Fitting an antibody to a CARD domain

The surface this antibody covers combines a largely nonpolar patch of helix with a neighboring loop and several charged side chains. It belongs to the CARD domain of bovine caspase recruitment domain-containing protein 19, and the binder is an Fv made of VH and VL.

Target sequence: DRLVQDTPFLTSLGRLSEQQVDRIILQLNRYYPQILSNKDAEKFRNPKLSLRVRLCDLLGHLQRSGERDCQEFYRALYIHAQPLHSCLPSRH

Starting design: VH: EVQLVESGGGLVQPGRSLRLSCTASGFTFSDYDFDWVRQAPGKGLEWVAEIEAGGEDVHTEYAESVKGRFTISRDDSKSIVYLQMNSLRTEDTALYYCTRLYVLVINFILNAYMDVWGKGTTVTVSS VL: DIQMTQSPSSVSASVGDRVTITCRASQSVRSLLNWYQQKPGKAPKLLIYKASNLYSGVPSRFSGSGSGTDFTLTISSLQPEDFASYFCQQTAYTDLTFGGGTKVEME

All structures and binding effects here are computed, and only experiments could confirm them. Numbering runs sequentially along each chain. Binder residues always carry VH or VL, and all others belong to the target.

At the start, VH Asp33 and VH Glu50 form salt bridges with target Arg52. In CDR-H3, VH Val103 and VH Leu110 lie against that arginine, while VH Val105 and VH Phe108 cover the helical patch. CDR-L3 makes backbone hydrogen bonds to Lys48 and Ser50 in the loop, and VL Arg30 pairs with Asp57. Each mutant is built on, and compared with, the best design so far, the incumbent.

What does a longer polar side chain do in CDR-L3, with VL p.Thr91Gln? Computed binding hardly moves, and the starting design stays. Threonine only grazes Val53, and glutamine does little more with Ser50 and Val53. Elsewhere, gains such as a salt bridge from VL Asp1 to Lys48 come with lost VH contacts to Leu13 and Arg52.

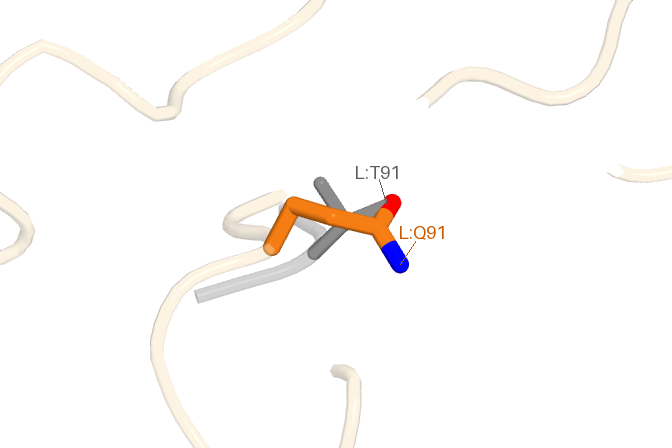
VL p.Thr91Gln is shown with the old side chain gray and the new one orange; target residues, blue in close-ups, are too distant to appear here. Dashes in these pictures mark polar contacts in a single prediction; some don't hold up in repeat predictions, and the text doesn't count them.

How does glutamine fare next door, as VL p.Ala92Gln? It is expected to enhance affinity, and this mutant becomes the incumbent. Alanine offers only a backbone hydrogen bond to Ser50. Glutamine keeps that bond and also rests against Leu49, so the gain plausibly comes from covering more of the loop.

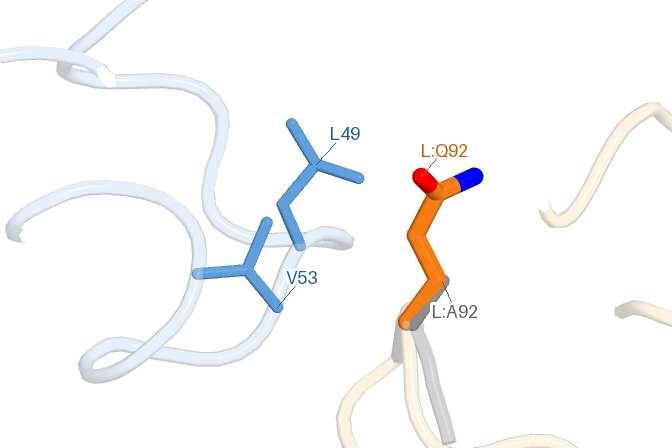
VL p.Ala92Gln is shown with target Leu49 and Val53.

Does reversing a charge in CDR-H1 with VH p.Asp31Arg matter? The change is predicted to be tolerated, without benefit, and is not kept. Both side chains lie against Leu13, which offers neither charge a partner.

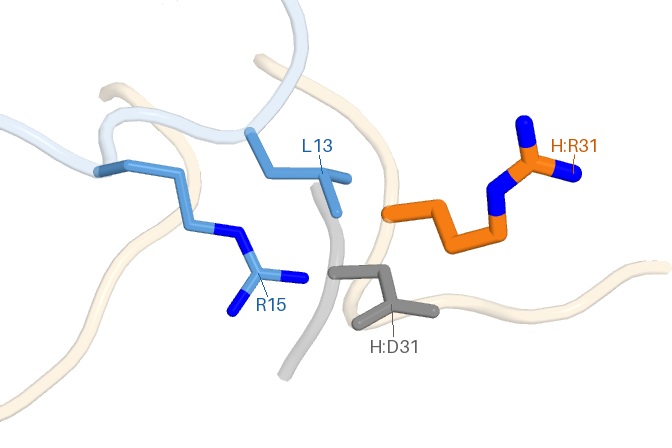
VH p.Asp31Arg appears with target Leu13 and Arg15.

What follows from pairing VH p.Val103Gln with VL p.Thr91Val? Computed binding is about level, so the incumbent stands. VH Gln103 retains valine's contact with Arg52 and adds hydrogen bonds to it and to the Thr11 backbone, while VL position 91 remains marginal. However, the incumbent's salt bridge from VH Glu52 to Arg52 disappears. The new bonds may only repay that loss and the cost of shedding water.

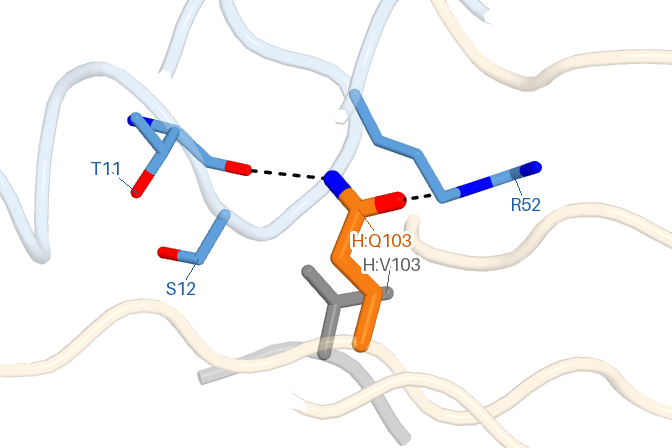
VH p.Val103Gln is drawn with target Thr11, Ser12 and Arg52.

What about VH p.Glu52Gln together with VH p.Leu101Met? Computed binding goes up, and both are carried forward. VH Gln52 gives up the salt bridge and merely brushes Leu51 and Arg52, while VH Met101, like leucine, scarcely reaches Arg52. These contacts do not explain the gain. CDR-H2 may settle better, since VH Ala53 gains a backbone hydrogen bond with Gly14 and VH His59 meets Leu51.

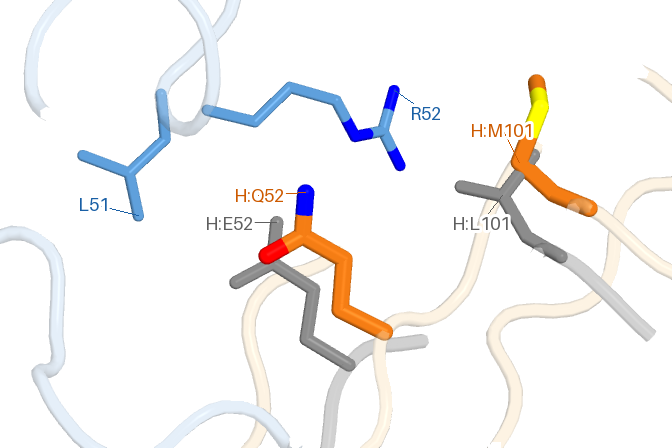
VH p.Glu52Gln and VH p.Leu101Met are shown with target Leu51 and Arg52.

How does the interface take two aromatic rings, VH p.Glu50Phe and VL p.Thr94Phe? The pair is predicted to be damaging and is dropped. VH Phe50 forfeits the salt bridge to Arg52 and finds no lasting contact. VL Phe94 keeps its backbone bond to Lys48 but leans on that lysine instead of Ser50. The lost charge pair is a likely cause, though neither change is tested alone.

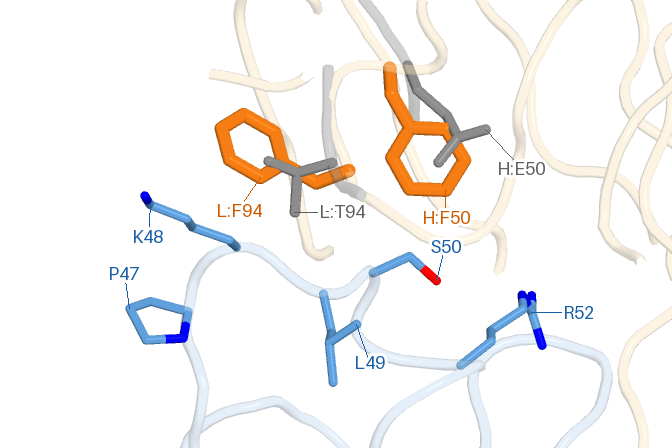
VL p.Thr94Phe and VH p.Glu50Phe appear with target Pro47, Lys48, Leu49, Ser50 and Arg52.

Where does VH p.Gln52Arg with VL p.Gln92Tyr lead? Computed binding goes down, and the incumbent remains. VH Arg52 presses against target Arg52, which glutamine only skims, bringing positive charges together. VL Tyr92 keeps the Leu49 and Ser50 contacts and adds Val53. Repulsion is a reasonable suspect, although the Gly14 backbone bond is also lost.

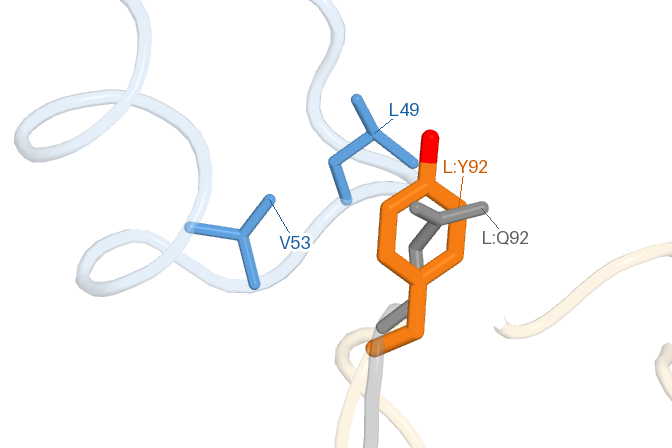
VL p.Gln92Tyr is shown with target Leu49 and Val53.

And if VL p.Gln92Tyr comes with VH p.Leu104Arg instead? This mutant is expected to reduce affinity and is set aside. Neither side chain at VH position 104 holds on to the target. The tyrosine again reaches Val53, but its backbone bond to Ser50 is now missing, as is the bond from VH Ala53 to Gly14. Poorer seating of the binder's loops may be responsible.

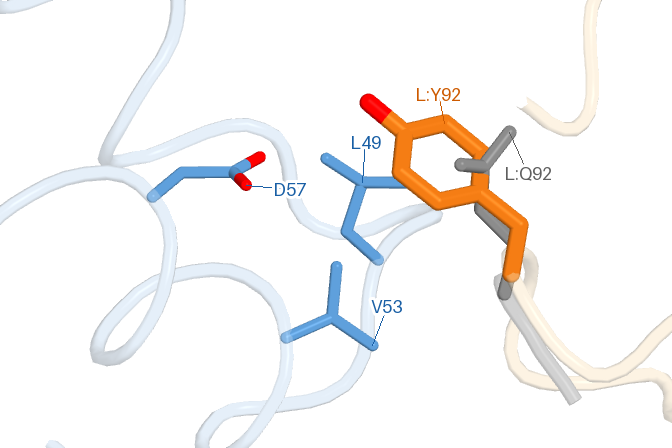
VL p.Gln92Tyr is drawn with target Leu49, Val53 and Asp57.

What comes of combining VH p.Gly55Leu and VL p.Thr94Ser? The combination is predicted to be advantageous and becomes the incumbent. Leucine reaches Leu84, making a nonpolar contact where glycine has none. Serine preserves threonine's contacts with Lys48 and Ser50 and adds a hydrogen bond to the Lys48 backbone. The Gly14 bond goes, but Arg15 gains a salt bridge with VH Asp33 and a hydrogen bond with VH Gln52. Either change, or both, could account for the benefit.

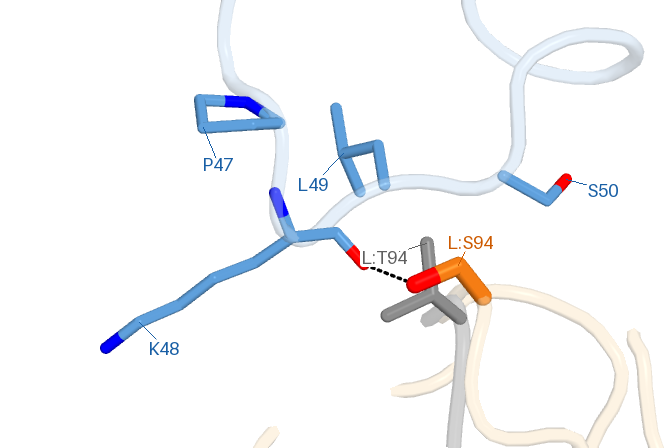
VL p.Thr94Ser appears with target Pro47, Lys48, Leu49 and Ser50.

Does a ring in CDR-H2, from VH p.Gln52Tyr, make a difference? Predicted affinity is much the same, so glutamine stays. Tyrosine trades the Arg15 hydrogen bond for contact with Arg15, Leu51 and Arg52, plus a bond to the Arg52 backbone. Meanwhile VH Leu55 leaves Leu84, perhaps cancelling the gain.

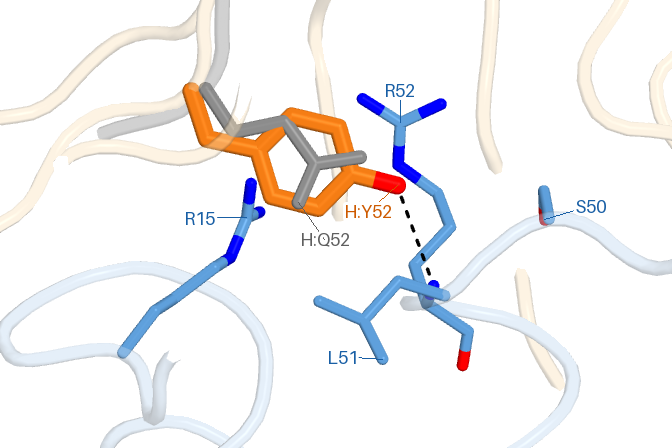
VH p.Gln52Tyr is shown with target Arg15, Ser50, Leu51 and Arg52.

What do the conservative changes VH p.Asp31Asn and VH p.Glu56Asp do together? They are predicted to be tolerated, but the incumbent holds. Asparagine sits more closely against Leu13, whereas the shorter acid loses glutamate's hydrogen bond to Gln20. The Leu84 contact also goes while VL Asp1 pairs with Lys48, suggesting an even exchange.

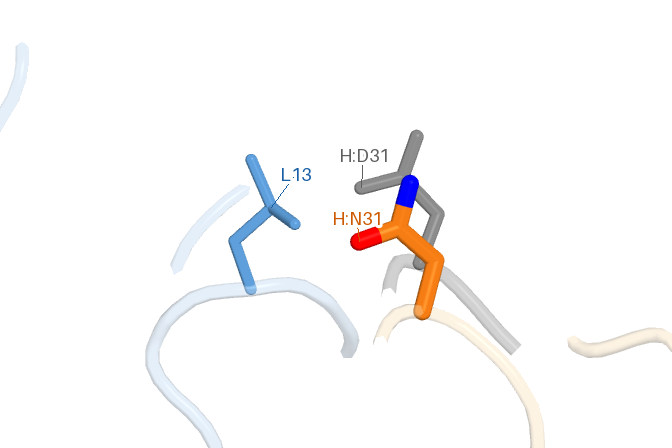
VH p.Asp31Asn is drawn with target Leu13.

How does VL p.Gln92Tyr behave alone? Computed binding is essentially unchanged, and the change is not adopted. The ring adds Val53 to glutamine's contacts, but VH Leu55 parts from Leu84 and VL Ser94 from Ser50. This points toward the accompanying arginines as the trouble in the earlier tyrosine mutants, although the incumbent has since changed.

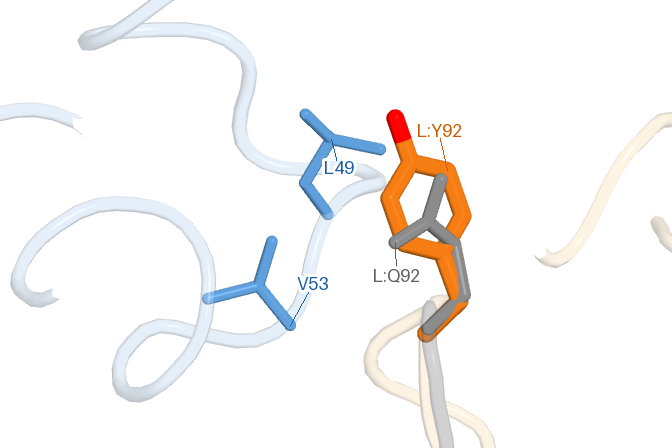
VL p.Gln92Tyr appears beside target Leu49 and Val53.

What if VH p.Leu55Ile joins VL p.Gln92Tyr? Affinity is expected to stay about level, and neither is kept. Tyrosine again adds Val53, while isoleucine, branched nearer the backbone, misses Leu84. That leucine contact therefore seems dispensable, at least alongside the tyrosine.

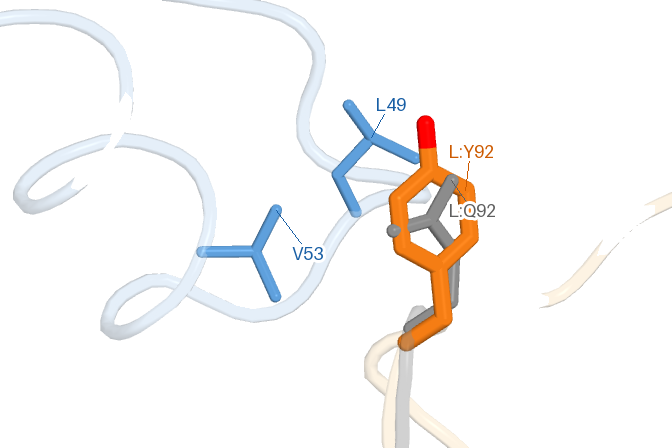
Target Leu49 and Val53 are drawn around VL p.Gln92Tyr.

What happens when VH p.Gln52Glu restores the original acid? The reversal is predicted to be neutral, leaving the incumbent in place. Glutamate regains the Arg52 salt bridge, while Arg15 loses both glutamine's hydrogen bond and its pairing with VH Asp33. In this setting, the two ways of engaging the arginines appear comparable.

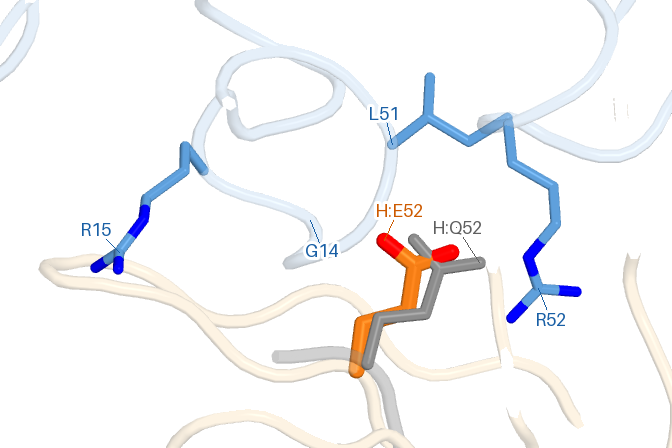
VH p.Gln52Glu is shown with target Gly14, Arg15, Leu51 and Arg52.

How does VH p.Val105Thr fare alongside VL p.Gln92Tyr? Computed binding holds steady, and the incumbent is retained. Threonine, similar in shape to valine, stays against Thr7 and Thr11 and gains a hydrogen bond to Thr11, but loses Cys56. Tyrosine adds Val53 as before. The polar gain may balance the nonpolar loss.

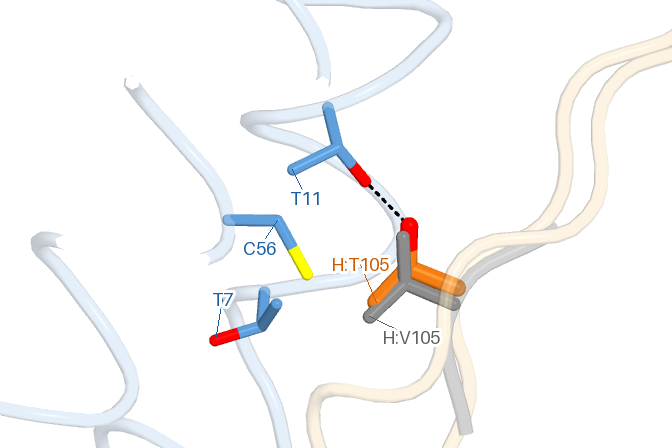
VH p.Val105Thr appears with target Thr7, Thr11 and Cys56.

The best design overall carries VH p.Glu52Gln, VH p.Gly55Leu, VH p.Leu101Met, VL p.Ala92Gln and VL p.Thr94Ser. Its predicted binding is far better than the starting design's, and its interface is modelled with confidence.

Final design: VH: EVQLVESGGGLVQPGRSLRLSCTASGFTFSDYDFDWVRQAPGKGLEWVAEIQAGLEDVHTEYAESVKGRFTISRDDSKSIVYLQMNSLRTEDTALYYCTRMYVLVINFILNAYMDVWGKGTTVTVSS VL: DIQMTQSPSSVSASVGDRVTITCRASQSVRSLLNWYQQKPGKAPKLLIYKASNLYSGVPSRFSGSGSGTDFTLTISSLQPEDFASYFCQQTQYSDLTFGGGTKVEME

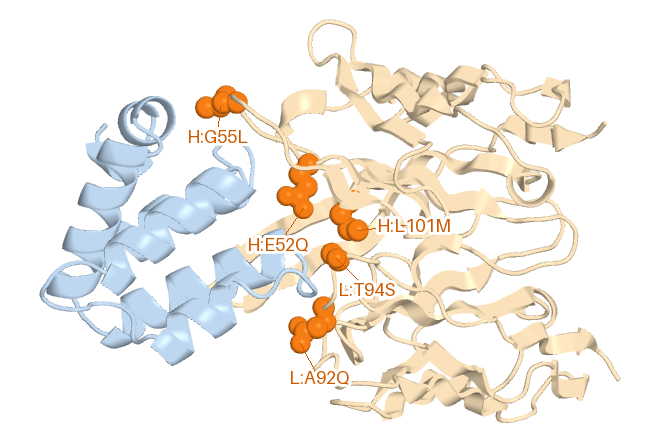
The final complex shows the target in pale blue and the binder in pale orange, with side chains that differ from the start as orange spheres.

The predictions favor a binder that meets target Arg52 with acids at VH positions 33 and 50, the former also serving Arg15. Nonpolar CDR-H3 residues cover the helices: VH Phe108 spans Leu3, Val4, Thr7, Leu59, Gly60 and Gln63, and VH Leu110 lies over Arg52, Val53 and Cys56, though neither is varied here. VH positions 103 and 105 accept valine or a polar replacement that finds a hydrogen bond.

Along the Lys48 to Ser50 loop, the models favor intact backbone bonds from CDR-L3 and a side chain at VL position 92 long enough to reach Leu49, such as glutamine or tyrosine. Serine at VL position 94 is favored together with leucine at VH position 55, and VH position 52 accommodates glutamine, glutamate or tyrosine. On the evidence of paired changes, the predictions argue against arginine at VH positions 52 or 104, and against placing phenylalanines at VH position 50 and VL position 94.